Sequential Edits to a Minibinder Against a Deazaflavin-Dependent Nitroreductase

The target is a deazaflavin-dependent nitroreductase from Actinomycetota, with this sequence: MPIPPQSLVADNVAKRGIGKFAFTPVGQWLLRNLSPRVDPPLIRLTHGRVSSIGPWPRFLLLTHTGAKSGIERVTPLLYFTDGDRVILVASNYGGSRHPSWYHNVKANPTVRLYGKGIDGEFRGEELTGADRDRLWTTAKEWLPGYETYDAWSGDRRIPLLGFTAVD
The starting design is a minibinder of 69 residues: SQEAAVERLTDKYRETIREGLEHARRQRAAASGGESSEEAEAEERRFVDGSALMFRRFLEGTLRALAEQ

This is the structural model for those sequences.
């Protein structure tokens, strides 16, 4: 399944403004509280074209299974692409702990992704070594606020996961 | 219906923006001793209402464009 490419390059003033606002305390609060409430139905209704932040950057819905509970959960997440892989960053807004979806994917790596041009099963794998470092450097170049998350997360290295379509 | 979905989403958006502004106001009050004014509260209401209207207009426009494809 071909994956429509997405980079996080802010190539106009509106995108740069969104990026700067997202990393303010108010912006962070809105991402933590607005996205989980609004984005699942919004992304489905618009077929992945818009999220609560607008048409850019694109978000997708990750459907993952609770590692202990077995309950399916849907988490809206910012993504970018690397070839035929969807890349998700387990930043947890710079928190000191990995987000629950990271643990759930590690336990049950076959997930569903839904977004613009993305609808199906994917297998998630944590990226390591030079591959991870290259993509993390790219992500920070695109969104300098990831450097802020890196600093806020303390000793926790922020995981990056790559997702490829399951045939 | 699509109209009902638009209304529900707009309401969720509005309430979340309102909660965010209230949260920020409580944090400022804790730091500065509880200062607030009638004009500041009116401005917040206008911001909440304006933000919700912009969200609804954007959503309606997006859905209209999708229907034309």
């Amino acid at each position: 399944m071909p994956i429509p490419p997405q980079s996080l390059v802010a190539d106009n003033v509106a995108k740069r403004g969104i990026g700067k606002f997202a990393f303010t305390p108010v912006g962070q609060w809105l991402l933590r509280n607005l996205s989980p409430r609004v984005d699942p139905p919004l992304i489905r209704l618009t077929h992945g074209r818009v999220s609560s932040i607008g048409p850019w950057p694109r978000f997708l819905l990750l459907t993952h299974t609770g590692a202990k509970s077995g309950i399916e959960r849907v988490t809206p997440l910012l993504y970018f692409t690397d070839g035929d892989r969807v890349i998700l960053v387990a930043s947890n807004y710079g928190g000191s702990r990995h987000p629950s979806w990271y643990h759930n994917v590690k336990a049950n790596p076959t997930v569903r992704l839904y977004g613009k041009g993305i609808d199906g099963e994917f297998r998630g794998e944590e990226l390591t070594g030079a591959d991870r470092d290259r993509l993390w450097t790219t992500a920070k170049e695109w969104l300098p606020g990831y450097e802020t998350y890196d600093a806020w997360s303390g000793d926790r290295r922020i995981p990056l996961l790559g997702f490829t379509a399951v045939d | 219906s699509q109209e009902a979905a638009v209304e529900r989403l707009t309401d969720k958006y509005r309430e979340t923006i309102r909660e965010g502004l209230e949260h920020a106001r409580r944090q400022r009050a804790a730091a500065s001793g509880g200062e607030s004014s009638e004009e500041a509260e009116a401005e917040e209401r206008r911001f909440v209402d304006g933000s919700a209207l912009m969200f609804r207009r954007f959503l309606e426009g997006t859905l209209r464009a999708l229907a034309e494809q």
Every structure and every outcome described here is computed by structure prediction; none has been measured.

1. The first variant carries F55I, in the binder's second helix. It ranks lower than the starting design, which remains the incumbent. F55 rests against V38 and L42 of the target, whereas I55 touches target S52 instead, and binder L9 loses its own contact with V38. K12 and Y13 pick up new contacts, but these do not make up the difference. Isoleucine is smaller than phenylalanine and has no aromatic ring, so it probably fills this greasy patch less well.

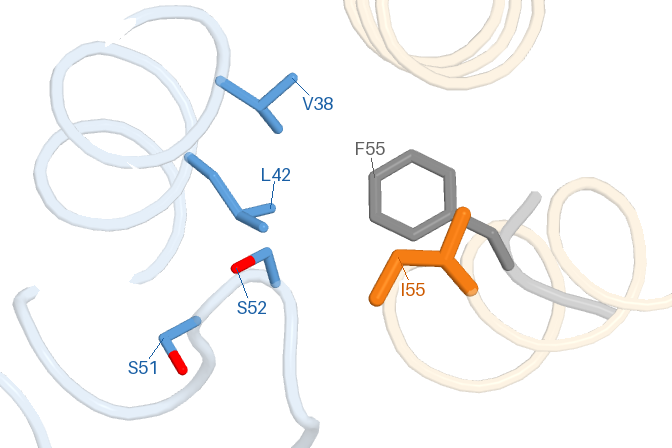
F55I in close-up, with the old side chain in gray, the new one in orange, and target residues V38, L42, S51 and S52 in blue. Dashes in these pictures mark polar contacts in a single prediction; only those that persist from model to model count as bonds in the text.

2. The next variant joins K12D, in the first helix, to L63N, in the second. The modelled interface deteriorates severely, and the incumbent stays. K12 had only marginal contact with target R37, V38 and P41, while L63 sat against target L45. With both edits in place the prediction settles on no dependable pose, so new contacts cannot be read. Polar asparagine is a likely poor partner for L45, but the two edits are not separated.

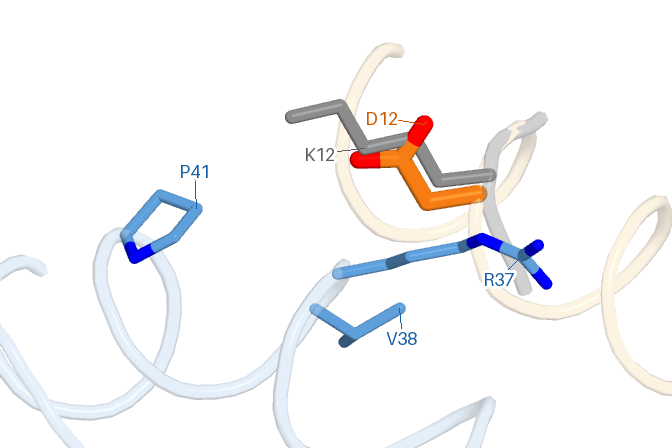
K12D, laid onto the earlier design's pose, near target residues R37, V38 and P41.

3. This variant changes the same first-helix lysine in a different way, with K12R alone. It ranks higher and becomes the incumbent. Where K12 made only marginal contact, the side chain of R12 hydrogen-bonds to the backbone of target R37 and also lies against that residue. Both side chains are positively charged, so charge alone does not explain the gain; arginine's greater capacity for hydrogen bonding plausibly does.

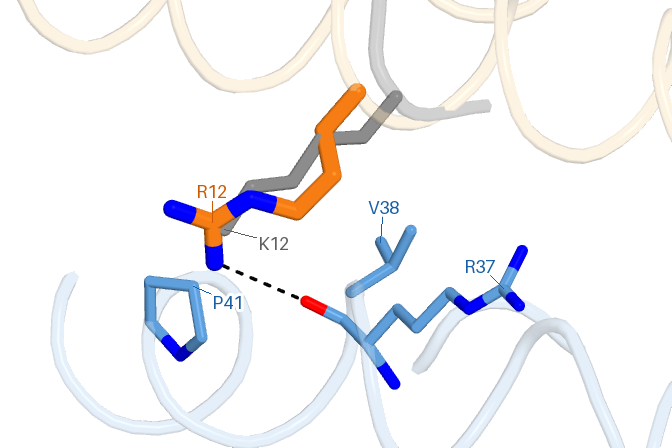
K12R beside target residues R37, V38 and P41.

4. Three first-helix edits come together here: L9Y+R12I+Y13I. Predicted affinity decreases sharply, and the incumbent is kept. Before the change, L9 lies against target V38, P41 and L42, R12 holds the backbone of R37, and Y13 covers L34. Afterwards no binding pose is predicted with confidence. Isoleucine cannot make the side-chain hydrogen bond of R12, which may contribute, though the share of each edit is unknown.

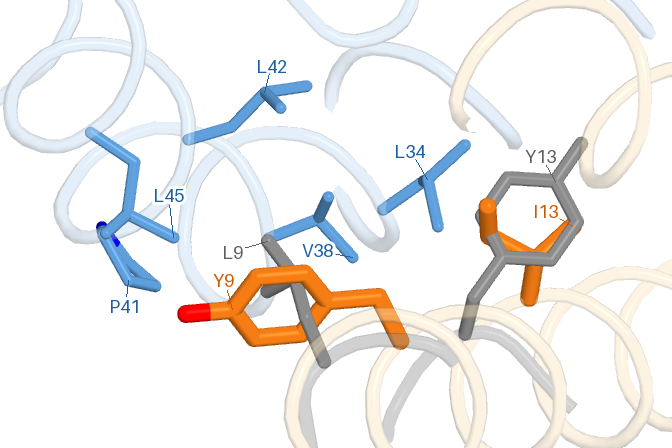
L9Y and Y13I near target residues L34, V38, P41, L42 and L45.

5. The variant R12Y+L66S alters one residue in each helix. It ranks far lower than the incumbent, which is retained. R12 had its hydrogen bond and contact at target R37; L66 had touched T46 and R49 on the target. The model no longer places the binder reliably. Serine is small and polar, so it probably gives up most of what L66 offered, but R12Y could be equally to blame.

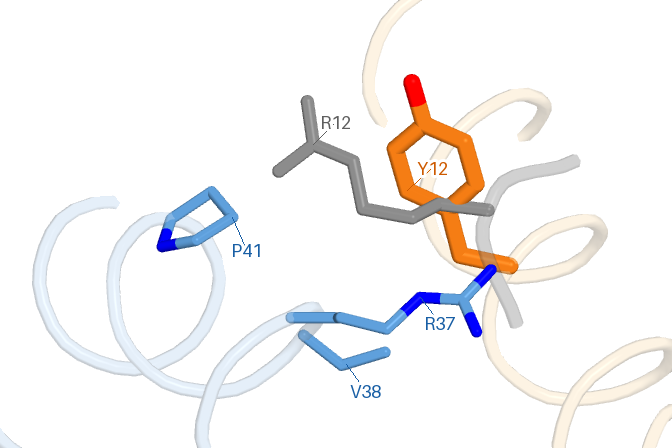
R12Y near target residues R37, V38 and P41.

6. R12L+L63Y again pairs a first-helix edit with one in the second helix. The modelled interface deteriorates greatly, leaving the incumbent in place. The starting contacts are R12 with target R37 and L63 with target L45, and neither can be traced in the variant, whose pose is uncertain. Leucine has no group to replace arginine's hydrogen bond, a plausible part of the loss; the effect of the bulkier tyrosine cannot be told apart from it.

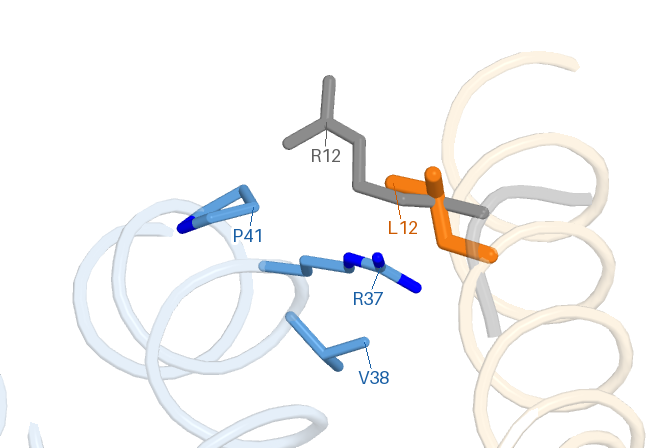
R12L near target residues R37, V38 and P41.

7. L63I is a single edit in the second helix, exchanging one greasy side chain for another of equal size. Predicted affinity decreases sharply, and the incumbent stands. I63 still touches target L45, just as L63 did, and the only listed loss is a contact between binder F58 and target G54. Isoleucine's different branching may fit poorly here, but the contacts do not account for so large a fall.

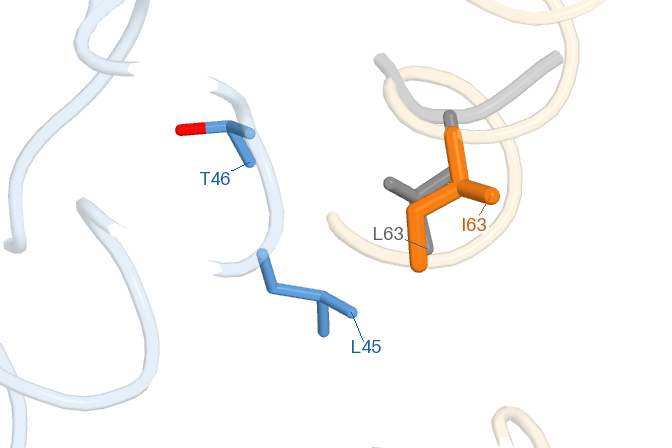
L63I beside target residues L45 and T46.

8. Three edits in the first helix make up the next variant, R12E+Y13E+A24Y. It ranks far lower, so the incumbent is unchanged. R12 had bonded to the backbone of target R37 and Y13 had covered target L34, while A24 had no steady contact. No trustworthy pose emerges from the prediction. A charged glutamate is an unlikely match for greasy L34, although the trial does not single out Y13E.

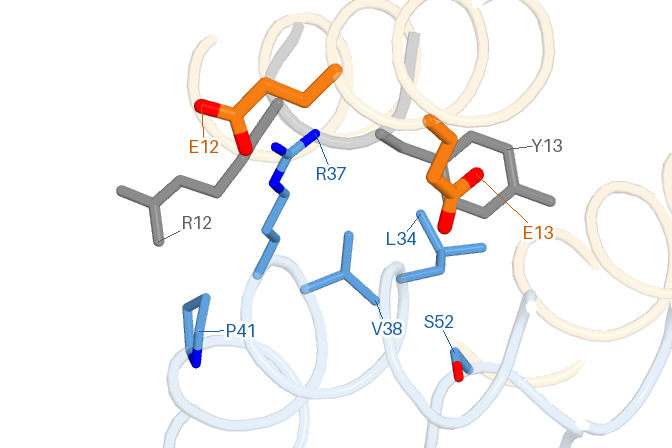
Y13E and R12E near target residues L34, R37, V38, P41 and S52.

9. Neighboring first-helix positions change in E19I+G20R. The modelled interface deteriorates severely, and the incumbent remains. E19 forms a salt bridge with target R37, and G20 has only slight contact with target W29. The variant's pose is not predicted with any certainty. Uncharged isoleucine cannot form that salt bridge, which is a reasonable partial explanation; the much larger, charged side chain at position 20 may also matter.

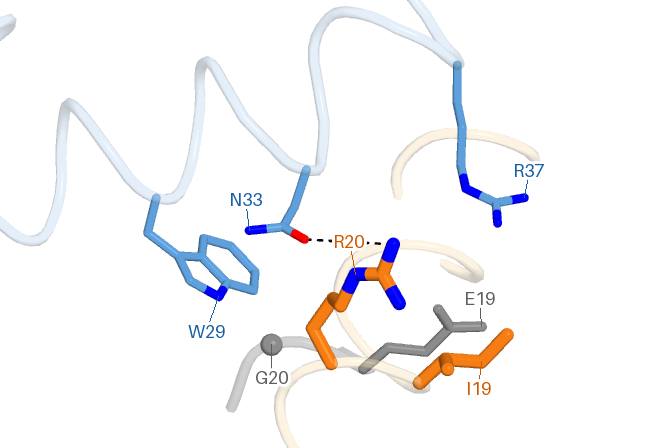
G20R and E19I near target residues W29, N33 and R37.

10. R12I+G20A+S51A combines two first-helix edits with one in the second helix. Predicted affinity decreases sharply, and the incumbent holds. This time contacts can be compared. I12 touches target R37 and V38 but lacks arginine's hydrogen bond; A20 gains contact with target W29; position 51 has no steady contact before or after. Elsewhere, F55 loses target L42, and F58 loses G54 and P55. The missing hydrogen bond probably hurts, but the edits remain entangled.

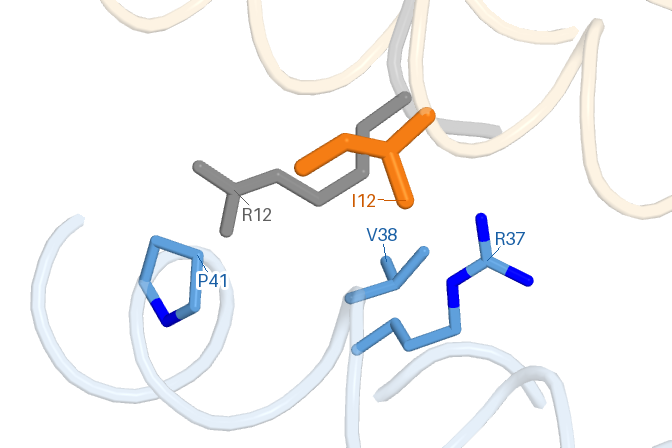
R12I near target residues R37, V38 and P41.

11. The variant V48A+F58R makes two changes in the second helix. It ranks higher and becomes the incumbent, carrying both edits forward. Position 48 has no steady target contact in either version. F58 touched target V50, G54 and P55, whereas R58 keeps only G54. The gain therefore comes with fewer contacts at position 58, and the contacts do not explain it. Nor does the trial show which edit is responsible.

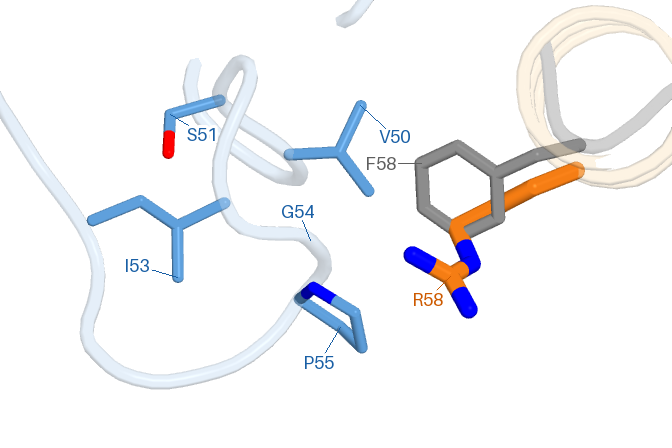
F58R near target residues V50, S51, I53, G54 and P55.

12. E19P+R58F+L59V edits the first helix once and the second twice, returning position 58 to phenylalanine. The modelled interface deteriorates greatly, and the incumbent stays. E19 loses its salt bridge with target R37 and its contact with W29; F58 meets V50 rather than G54; V59 has only faint contact with L42 and L45. Binder T16 and H23 also lose contact with W29. Proline tends to disrupt helices, a likely contributor among the three edits.

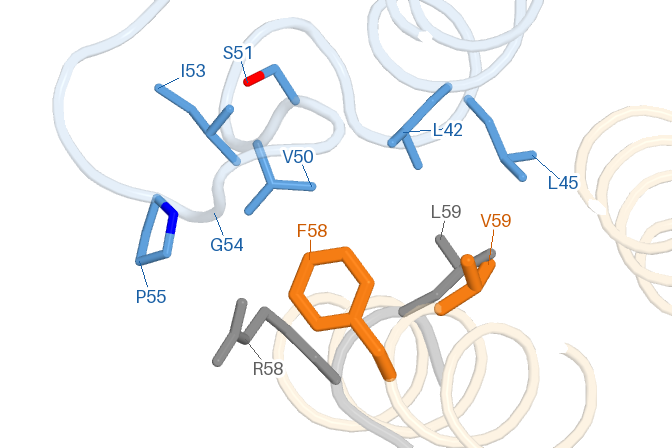
R58F and L59V near target residues L42, L45, V50, S51, I53, G54 and P55.

13. One edit in each helix gives Y13R+R58M. The variant ranks lower, though not drastically, and the incumbent is kept. R13 still touches target L34 and adds a side-chain hydrogen bond to the backbone of S52. M58 contacts V50 in place of G54, and F55 loses V38. The new hydrogen bond evidently does not compensate; swapping an aromatic ring for a charged chain beside greasy L34 may be costly, but R58M is not ruled out.

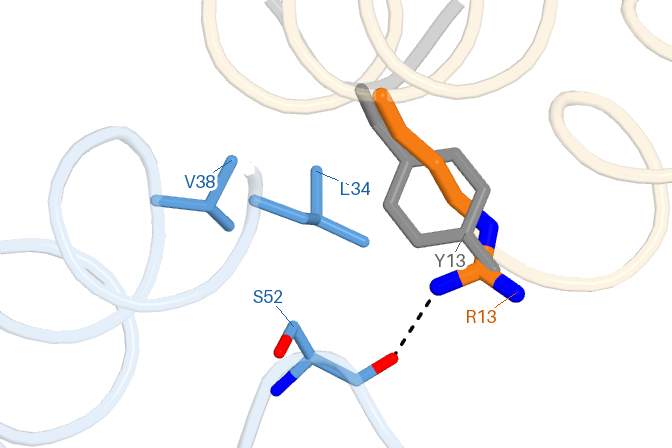
Y13R near target residues L34, V38 and S52.

14. The edits H23F, in the first helix, and E44D+R45E, in the second, are tested together. Predicted affinity is essentially unchanged, and the incumbent is not replaced. F23 keeps the contact that H23 made with target W29, while positions 44 and 45 have no steady target contact in either version. Both histidine and phenylalanine are aromatic, which may be why W29 accepts either.

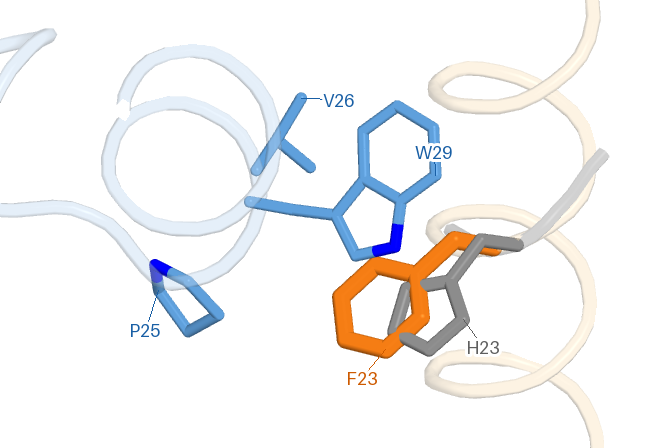
H23F near target residues P25, V26 and W29.

15. L21F+H23F places two phenylalanines in the first helix. The variant ranks about level with the incumbent, which stays. Position 21 has no steady target contact before or after, and F23 again rests against target W29 as H23 did. With the contacts preserved, a flat result is unsurprising.

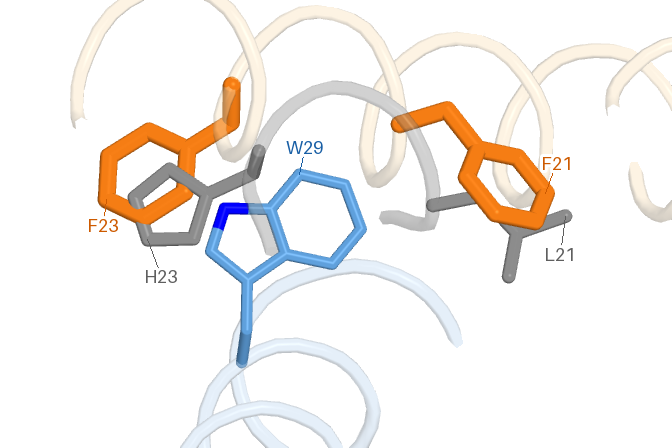
H23F and L21F, with target residue W29.

16. G34V, in the loop between the helices, is combined with F47V in the second helix. The modelled interface neither improves nor deteriorates appreciably, so the incumbent remains. Neither position has steady target contact in either version, which fits the small effect.

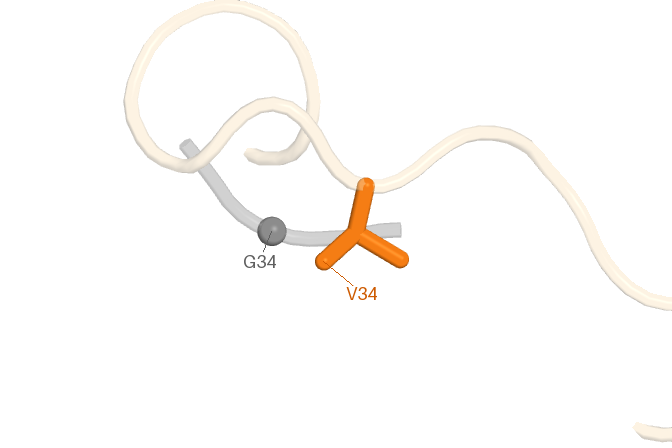
G34V, with the old binder laid onto the new pose; no target residue is close enough to be drawn.

17. H23F+A24G+Q69E changes two first-helix residues and the binder's last residue, in a terminal loop. The modelled interface improves, and all three edits pass to the new incumbent. F23 keeps its contact with target W29, and G24 comes only marginally near V26. Q69 had slight contact with target R49; E69 forms a salt bridge with it. That pairing of opposite charges is a plausible source of the gain, particularly as H23F appeared in two earlier variants without a clear change, but A24G may contribute.

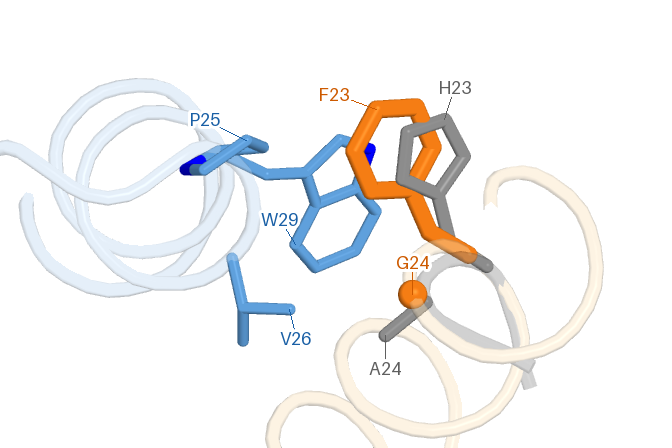
H23F and A24G near target residues P25, V26 and W29.

18. I17A+G20A trims one first-helix side chain and slightly enlarges another. The variant ranks far lower, and the incumbent stands. I17 had touched target L30, a contact A17 does not make. A20 gains firmer contact with W29 and L30, while T16 loses N33 and R37. Alanine is probably too small to replace isoleucine against L30, although G20A may share the blame.

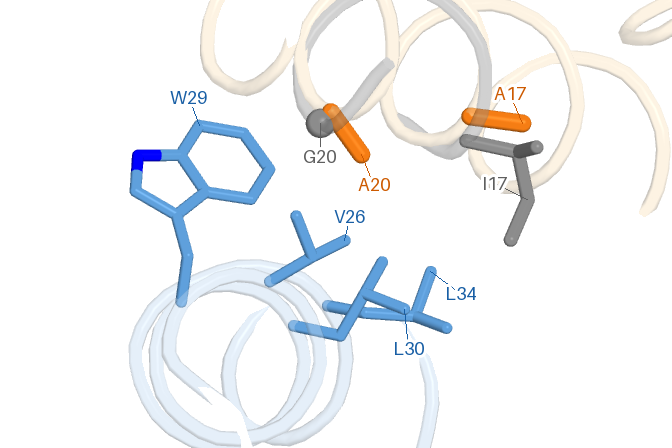
G20A and I17A near target residues V26, W29, L30 and L34.

The best design overall is the variant from trial 17, which ranks far higher than the starting design. It carries K12R, V48A, F58R, H23F, A24G and Q69E: SQEAAVERLTDRYRETIREGLEFGRRQRAAASGGESSEEAEAEERRFADGSALMFRRRLEGTLRALAEE

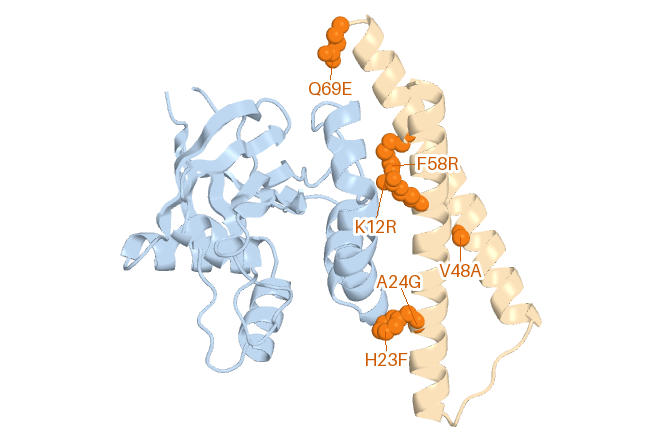
The whole final complex, with the target in pale blue, the binder in pale orange, and the side chains that differ from the start as orange spheres.

What this target wants from a binder

The predictions favor two helices that cover a greasy strip of the target and meet its charges at the edges. On the first helix, L9 lies against V38, P41 and L42, Y13 against L34, and I17 against L30, while an aromatic residue at 23 meets W29. On the second, F55, L59, L63 and L66 cover V38, L42, L45 and T46. Large greasy side chains are favored at these positions. Two single edits support this directly: F55I ranks lower, and L63I far lower, so shape appears to matter as well as greasiness.

Polar partners are more specific. Arginine at 12 is the best-supported choice, since K12R improves the prediction by itself and adds a hydrogen bond to the backbone of R37. Glutamate at 19 pairs with R37, and glutamate at 69 with R49, though neither was tested alone. Arginine at 58 accompanies a gain that its contacts do not explain.

The predictions advise against replacing R12 with greasy or acidic residues, removing the charge of E19, placing polar residues at 63 or 66, and shrinking I17. G20 is also best left alone for now. Apart from L63I, the failures at these positions came in combinations, so these cautions are provisional.